# Mutating an antibody Fv against a PqqD family chaperone

The target is a PqqD family peptide modification chaperone from Intrasporangium, possibly a single domain of it.

Target sequence: MSGYGATTVVRLGPVVDVLTTDQGTVALVERQVGHQVVRVSDLGSVVLELLEAGPATVAQVAARLVEVYGAPPDSDAVEATAKALGDMSRTGLISAEKPGAQRP

The site spans a strand and turn at Leu19 to Thr25, a strand and helix from Arg39 to Glu52, and a helix and loop from Arg64 to Pro73.

Starting Fv: VH: QVQLKESGPGLVAPSQSLSITCTVSGFSLTDYSVSWIRQPPGKGLEWLGVIHFNGNPNYNSAFLSRLSISKDNSKSQVFLKMNSLQTDDTAIYYCVRAIYPMLVVWGAGTTVTVSS VL: DVLMTQTPLSLPVSLGDQASISCRSSQSLQYSENINYLEWYLQKPGQSPQLLIYKASKRASGVPDRFSGSGSGTDFTLKINRVEAEDLGLYYCFQSLQFPPTFGGGTKLEIK

Backbone model:
């Protein structure tokens, strides 16, 4: 149940399609039975685009978000990113590899 | 339903300041950035600046010295202030919900005329 | 700033014609091997602009398949196969790779 750390690797979840509508962007996420439509926030769309190129660490995602939006004014960028990725993981937009699984 | 509505002064004298309020509904300002665009007669669309979901503003350098963008998340309002207006600032002003980098949902716009 | 040059400025057509609008940028809009930050917007008479195409070639949901975008780097094209009355208006290309984001000058699609 621990949160994501800076070196945690994330990847796209089971996203079947991403649609941009006149009311915003939604993703179609595959479930055990059927699919679910999930709204994609501004931050979420940047994360999904980055992960289309492959898995990334939380630190790499944070660096991209800071490049686009600037550092969050009231919190640490990596901590804010980890929280947002956790929220996205709960909706199936992304998934994480096991924390701390990598060794030198 | 996602909507944005601009409310501005209509007519403003030269050298005065412009204030426009964008009232949003159907989404949270903590989830989406809002951009400001204007359309002067005969010049097409101009991108002015943005306020991001995290509260950081960023401005087109052409307007940096006189443009300010802020918001109140709890009131669902975004504010544009522009100082030292001249007649060539006459335009329709739009607030737009952005999804990086797209300008997805536009307000109807508010016309501002700068004239003595 | 990235200069966006649209041609033609005015494009008179008959309904059912194919229309083609060009957009050229002063710098490459390529972010990665298959991603170009180039968008097309349509402003119908009396309306706010609406998104048609993003990432050079992807249609926004609900945009008819008679609209197609192509191009990469510095040269981009919007095509409309069989123009309908609802397609008339001002078309703008828009780049969002380099800050500040910038629009092209616009192309007016109108009936002959």
């Amino acid at each position: 149940m621990s949160g994501y750390g800076a070196t945690t690797v994330v990847r796209l979840g089971p996203v079947v399609d991403v649609l941009t509508t006149d009311q915003g962007t939604v993703a179609l996420v595959e479930r055990q039975v059927g699919h679910q439509v999930v709204r994609v926030s501004d931050l979420g769309s940047v994360v999904l685009e980055l992960l289309e190129a492959g898995p990334a660490t939380v630190a790499q995602v944070a660096a991209r978000l800071v490049e686009v939006y600037g550092a969050p004014p009231d919190s640490d960028a990596v901590e804010a990113t980890a929280k947002a990725l956790g929220d996205m993981s709960r909706t199936g937009l992304i998934s994480a590899e096991k924390p701390g699984a990598q060794r030198p | 339903q996602v909507q944005l509505k601009e409310s501005g002064p209509g007519l403003v004298a030269p050298s005065q300041s412009l204030s426009i309020t964008c009232t949003v509904s159907g989404f949270s300002l903590t989830d989406y950035s809002v951009s400001w665009i204007r359309q002067p007669p005969g010049k097409g669309l101009e991108w002015l600046g943005v306020i991001h979901f995290n509260g950081n503003p960023n401005y087109n350098s052409a307007f940096l010295s006189r443009l300010s963008i802020s918001k109140d998340n709890s009131k669902s309002q975004v504010f544009l202030k522009m100082n030292s207006l001249q007649t060539d600032d006459t335009a329709i002003y739009y607030c737009v919900r952005a999804i990086y980098p797209m300008l997805v949902v536009w307000g109807a716009g508010t016309t501002v005329t700068v004239s003595s | 700033d990235v200069l966006m040059t649209q041609t033609p400025l005015s494009l008179p057509v008959s309904l059912g014609d194919q229309a083609s609008i060009s957009c050229r940028s002063s710098q490459s809009l390529q972010y990665s091997e298959n991603i170009n930050y180039l968008e097309w917007y349509l402003q119908k008479p009396g309306q706010s602009p609406q998104l048609l195409i993003y990432k050079a070639s992807k249609r926004a949901s609900g945009v008819p398949d008679r609209f197609s975008g192509s191009g990469s780097g510095t040269d981009f094209t919007l095509k409309i196969n069989r123009v309908e009355a609802e397609d008339l208006g001002l078309y703008y290309c828009f780049q969002s790779l380099q800050f500040p984001p910038t629009f092209g000058g616009g192309t007016k699609l109108e009936i002959k």

Numbering is sequential along each chain, VH and VL. All structures and binding effects are computed by a model, not measured. Each round mutates the parent sequence, meaning the best design so far.

## Round 1: VL Y37Q

VL Tyr37 in CDR-L1 hydrogen-bonds to target Glu49 and lies against it. Can glutamine do the same?

Prediction: Computed binding goes down sharply. Gln37 makes no lasting contact, and VL Ile35 also leaves Glu49. Glutamine probably lacks the ring's reach and surface.

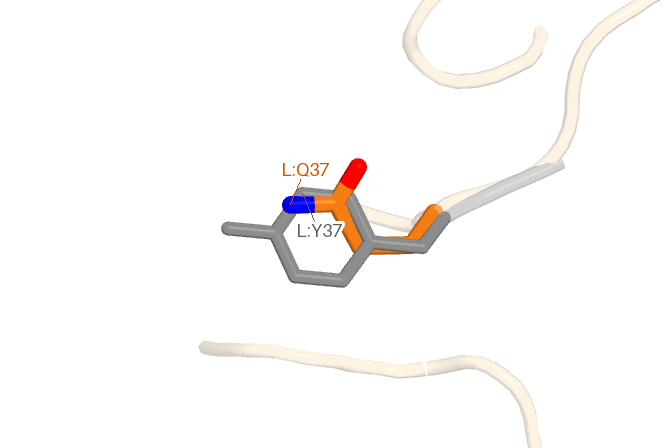
VL Y37Q, old binder overlaid on the new pose, with no target residue near enough to draw; close-ups show old side chains gray, new ones orange and target residues blue. These views use one predicted model apiece and draw its polar contacts as dashes; only those that persist from model to model count as bonds in the text.

## Round 2: VH H52F

VH His52 in CDR-H2 rests against target Tyr69. What does phenylalanine change?

Prediction: The mutation is predicted to improve binding and joins the parent sequence. Phe52 keeps the contact, and VH Asn56 gains one with target Pro73. A less polar ring plausibly suits Tyr69's aromatic surface.

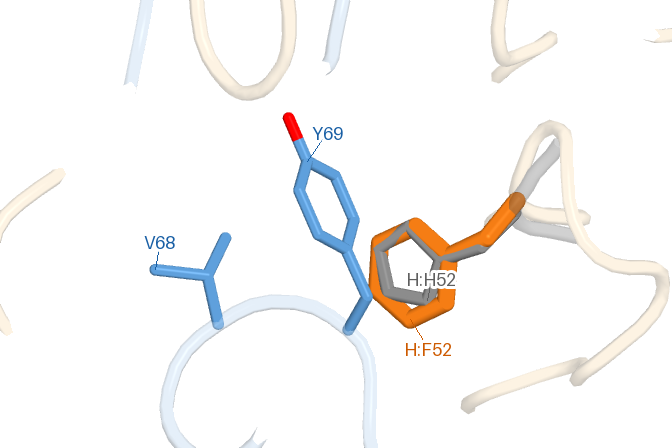
VH H52F with target Val68 and Tyr69.

## Round 3: VH I99K/VL Y31E

VH Ile99 in CDR-H3 touches target Thr25, and VL Tyr31 in CDR-L1 touches target Arg64. What happens when both become charged?

Prediction: The pair comes out behind. Lys99 meets target Ser45 and forms a salt bridge with Glu49, but Glu31 only grazes Arg64, and VL Ile35 and Tyr37 stop packing against Glu49. The bridge may not repay the lost packing.

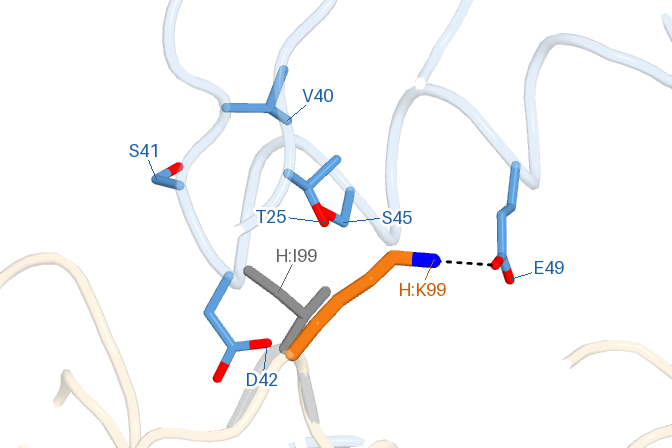
VH I99K with target Thr25, Asp42, Ser45 and Glu49.

## Round 4: VH Y32R/F52K

VH Tyr32 in CDR-H1 hydrogen-bonds to the target's Val40 backbone and lies against Val40 and Ser41, while VH Phe52 meets target Tyr69. Can basic side chains replace these rings?

Prediction: The variant is far less likely to bind, by the model, which cannot place it reliably. Either lost ring could be responsible.

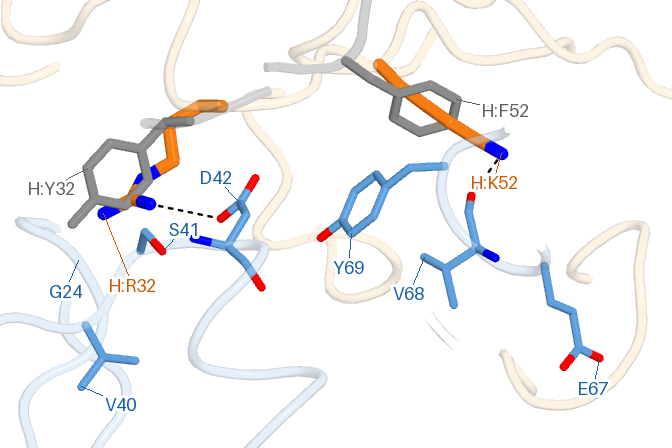
VH Y32R/F52K with target Val40, Ser41, Asp42 and Tyr69.

## Round 5: VL Y37H

How does histidine compare with VL Tyr37 as a hydrogen-bonding ring beside target Glu49?

Prediction: It falls far behind. His37 preserves both bond and packing, but the pose shifts: VH Val2, Asp31 and Tyr32 lose hydrogen bonds, while VH Asn58 and Tyr100 gain others. Reaching Glu49 with a shorter side chain may pull the Fv out of position.

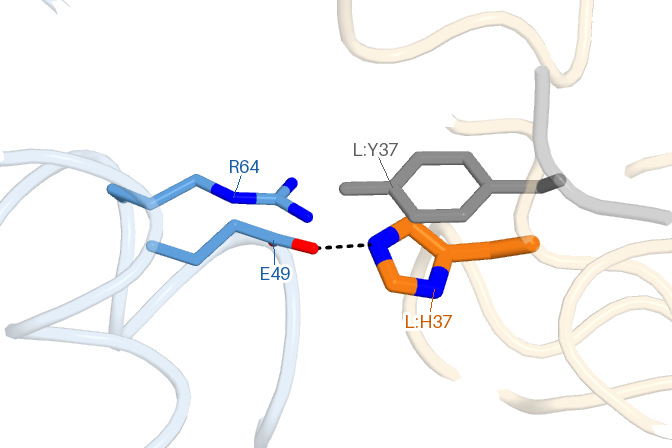
VL Y37H with target Glu49 and Arg64.

## Round 6: VH F52W

VH Phe52 contacts target Tyr69. What does a larger ring system do?

Prediction: Tryptophan is predicted to destabilize the complex greatly. It still meets Tyr69, and VH Tyr100 gains target Val46, but VH Val2, Tyr32 and Ser33 lose contacts. The extra bulk probably displaces the neighboring CDR-H1.

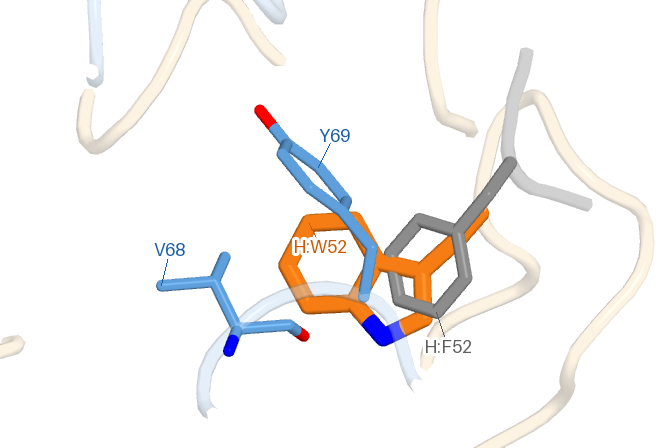
VH F52W with target Val68 and Tyr69.

## Round 7: VH S33L/I99L

VH Ser33 in CDR-H1 hydrogen-bonds to target Asp42 through both backbone and side chain, and VH Ile99 touches target Thr25. How does leucine fare in both places?

Prediction: Computed binding drops steeply, and no dependable pose emerges. Replacing a hydroxyl with a nonpolar group beside Asp42 is a plausible cause, though I99L may contribute.

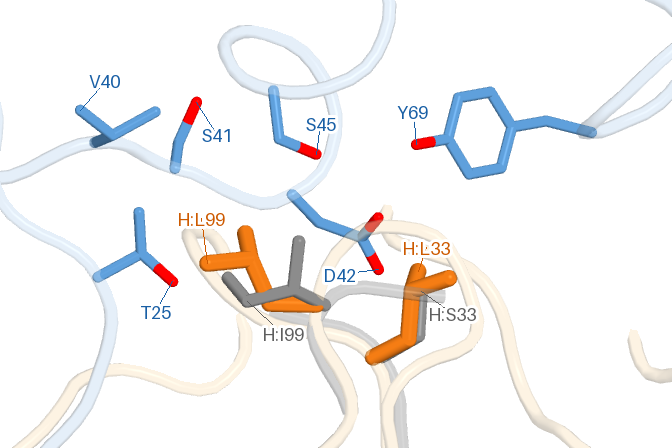
VH S33L/I99L overlaid on the earlier design's pose, with target Thr25, Asp42 and Tyr69.

## Round 8: VH F52E

Can glutamate take VH Phe52's place against target Tyr69?

Prediction: The model finds binding much less likely and settles on no trustworthy pose. A carboxylate is probably costly to bury here and offers little nonpolar surface.

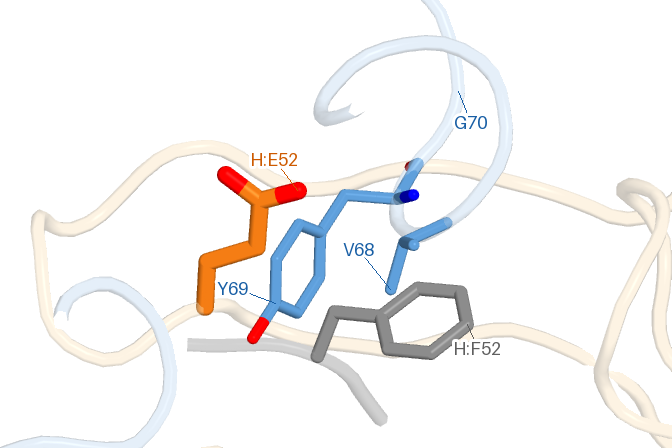
VH F52E with target Val68, Tyr69 and Gly70.

## Round 9: VL S61Y

VL Ser61 in CDR-L2 touches target Thr21 and shares a backbone hydrogen bond with Thr20. What follows from installing tyrosine?

Prediction: The variant comes out ahead and becomes the parent sequence. Tyr61 keeps both interactions and also reaches target Leu19, probably covering nonpolar surface that serine leaves exposed.

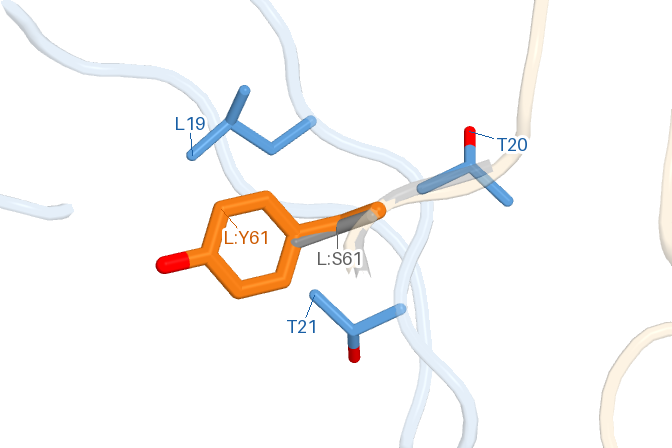
VL S61Y with target Leu19, Thr20 and Thr21.

## Round 10: VL A60N

Next door, VL Ala60 only brushes target Thr20. What does asparagine do there?

Prediction: It is predicted to impair binding. Asn60 merely skims target Thr20 and Thr21, while VH Tyr32 stops packing against target Val40 and VH Val105 leaves Gln23. The local contacts do not explain these distant losses.

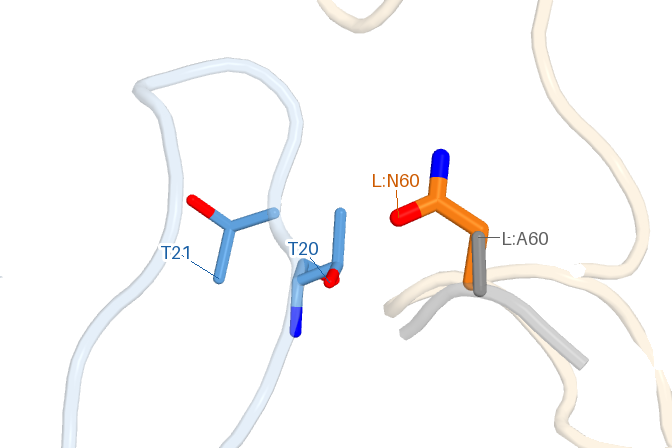
VL A60N with target Thr20 and Thr21.

## Round 11: VH N54F/VL Y37M

VH Asn54 in CDR-H2 touches target Pro73, and VL Tyr37 hydrogen-bonds to target Glu49. Do nonpolar replacements suit these sites?

Prediction: Together they are predicted to destabilize the complex severely. Phe54 contacts target Tyr69 instead, and Met37 touches Glu49 without a hydrogen bond. VH Asn56 loses its bonds to the target backbone, and VH Arg97 nears the like-charged target Arg39. These costs apparently outweigh a new salt bridge from VL Lys55 to target Glu52.

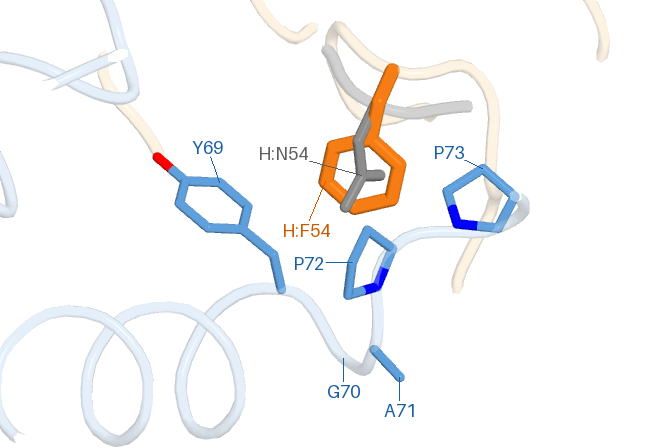
VH N54F with target Tyr69 through Pro73.

## Round 12: VH A98Y

VH Ala98 in CDR-H3 makes only glancing contact with target Asp42. What does tyrosine bring?

Prediction: Computed binding goes down by a wide margin. Tyr98 hardly engages Asp42 either; VH Ile99 leaves target Thr25, while VH Tyr100 gains Val46. The rigid ring may disturb the loop without finding a partner.

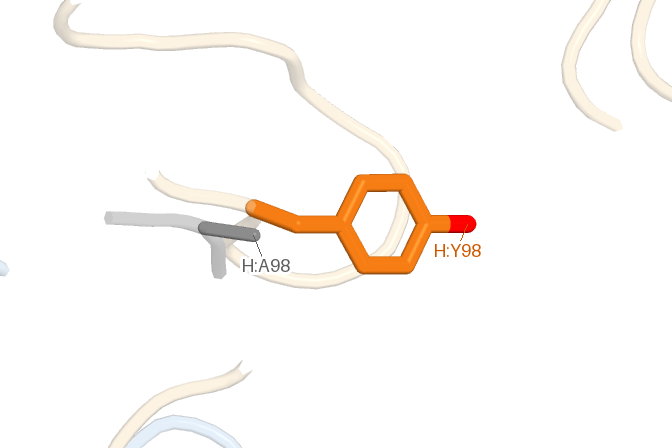
VH A98Y, with no target residue near enough to draw.

## Round 13: VH N56F/V105R

VH Asn56 in CDR-H2 hydrogen-bonds to the target backbone at Tyr69 and Ala71 and touches Pro73. VH Val105 in CDR-H3 rests on target Gln23. How do phenylalanine and arginine compare?

Prediction: The pair finishes far behind. Arg105 forms a salt bridge with target Asp22, but Phe56 scarcely touches the target, and VH Val104 leaves Thr20. Losing Asn56's hydrogen bonds is a likely cost, though neither mutation is tested alone.

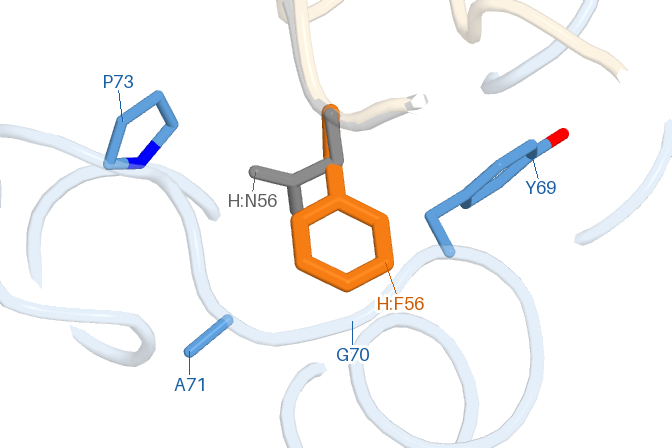
VH N56F with target Tyr69, Gly70, Ala71 and Pro73.

## Round 14: VH Y32S

VH Tyr32 lies against target Val40 and Ser41 and bonds to the Val40 backbone. Is a hydroxyl without the ring enough?

Prediction: Binding becomes less likely, by the model. Ser32 hydrogen-bonds to target Asp42, but VH Asp31 and Ser33 each lose a bond to that residue, and CDR-H3 gains contacts with target Asp22. The ring probably helps hold CDR-H1 in register.

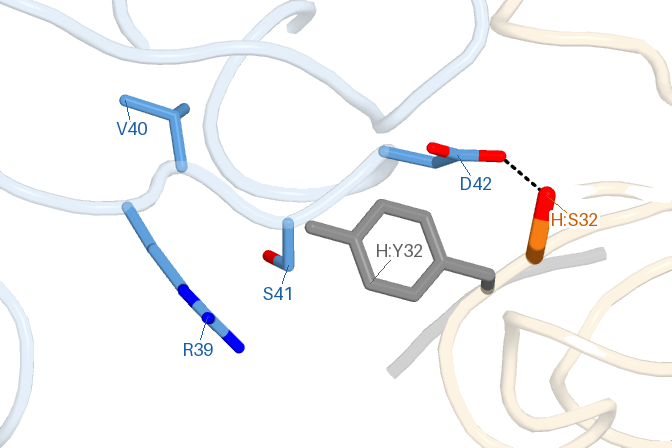
VH Y32S with target Arg39 through Asp42.

## Round 15: VH A98R/Y100F

VH Ala98 grazes target Asp42. VH Tyr100, also in CDR-H3, bonds to Asp42 through its backbone and touches target Val68. What do arginine and phenylalanine change?

Prediction: The pair is predicted to stabilize the complex and enters the parent sequence. Arg98 forms a salt bridge with Asp42. Phe100 keeps the old interactions, adds a backbone bond to target Ser45 and packs against Val46. Charge pairing and nonpolar packing may both help; their shares cannot be separated.

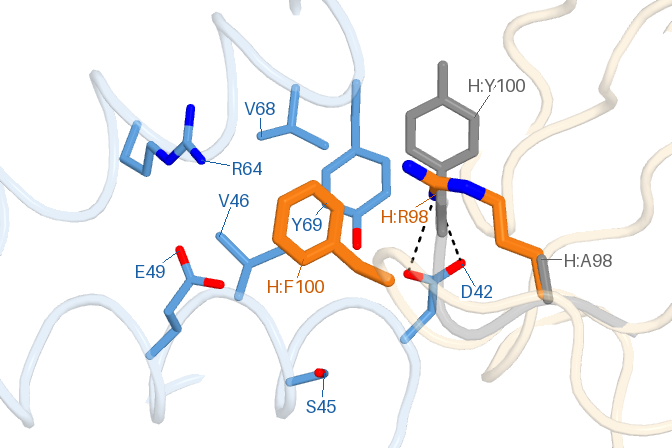
VH A98R/Y100F with target Asp42, Ser45, Val46 and Val68.

## Round 16: VH F52Y/VL Y61K

VH Phe52 meets target Tyr69, while VL Tyr61 covers target Leu19 and Thr21 and shares a backbone bond with Thr20. What is the effect of tyrosine and lysine, respectively?

Prediction: Computed binding goes down. Tyr52 still meets Tyr69, but Lys61 retains only Thr21, and VH Val2, Gly26 and Asp31 lose backbone bonds. The lost strand contacts may be responsible, as may the added hydroxyl.

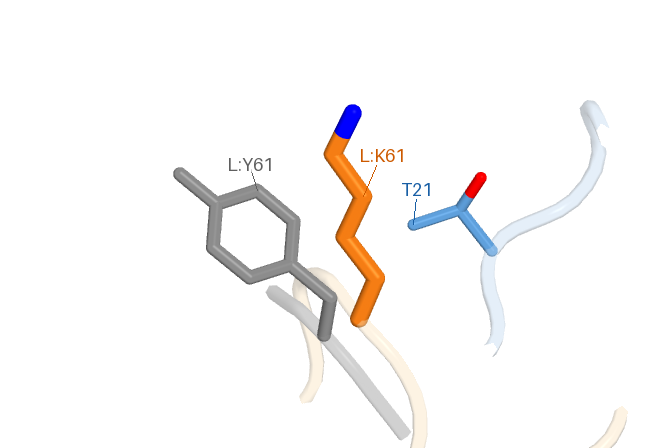
VL Y61K with target Thr21, the old binder overlaid on the new pose.

## The design with VH H52F/A98R/Y100F and VL S61Y

The round 15 design is the best overall. It comes out far ahead of the start in the prediction, and its interface is modelled with confidence.

Final Fv: VH: QVQLKESGPGLVAPSQSLSITCTVSGFSLTDYSVSWIRQPPGKGLEWLGVIFFNGNPNYNSAFLSRLSISKDNSKSQVFLKMNSLQTDDTAIYYCVRRIFPMLVVWGAGTTVTVSS VL: DVLMTQTPLSLPVSLGDQASISCRSSQSLQYSENINYLEWYLQKPGQSPQLLIYKASKRAYGVPDRFSGSGSGTDFTLKINRVEAEDLGLYYCFQSLQFPPTFGGGTKLEIK

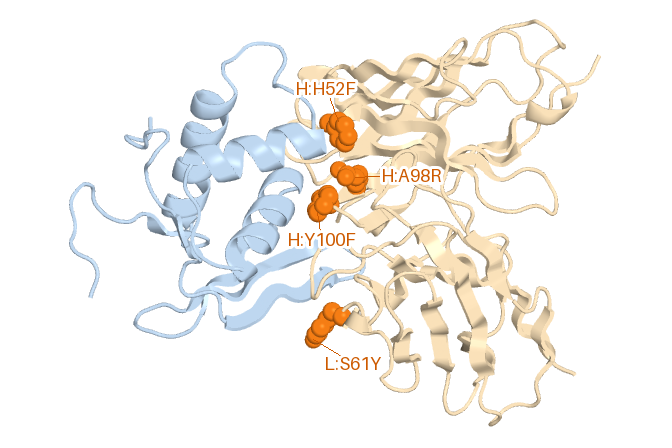
The whole complex, target pale blue and binder pale orange, with side chains that differ from the start as orange spheres.

## What this target wants from a binder

Around target Asp42, the predictions favor hydrogen bonds from VH Asp31's backbone and from Ser33, with VH Tyr32 lying along the adjoining strand. They also favor, as a pair, VH Arg98 opposite Asp42 and Phe100 against target Val46 and Val68.

At target Tyr69, they favor a plain phenyl ring at VH 52, with VH Asn56 bonding to the nearby backbone. At target Glu49, tyrosine at VL 37 beats every replacement tried. Along target Leu19 to Thr21, tyrosine at VL 61 adds packing while keeping the backbone bond.

The predictions argue against tryptophan or glutamate at VH 52, serine at VH 32, tyrosine at VH 98 and asparagine at VL 60. They also caution against gaining a salt bridge at the expense of existing packing or hydrogen bonds: variants making that trade at target Glu49, Glu52 or Asp22 all come out behind.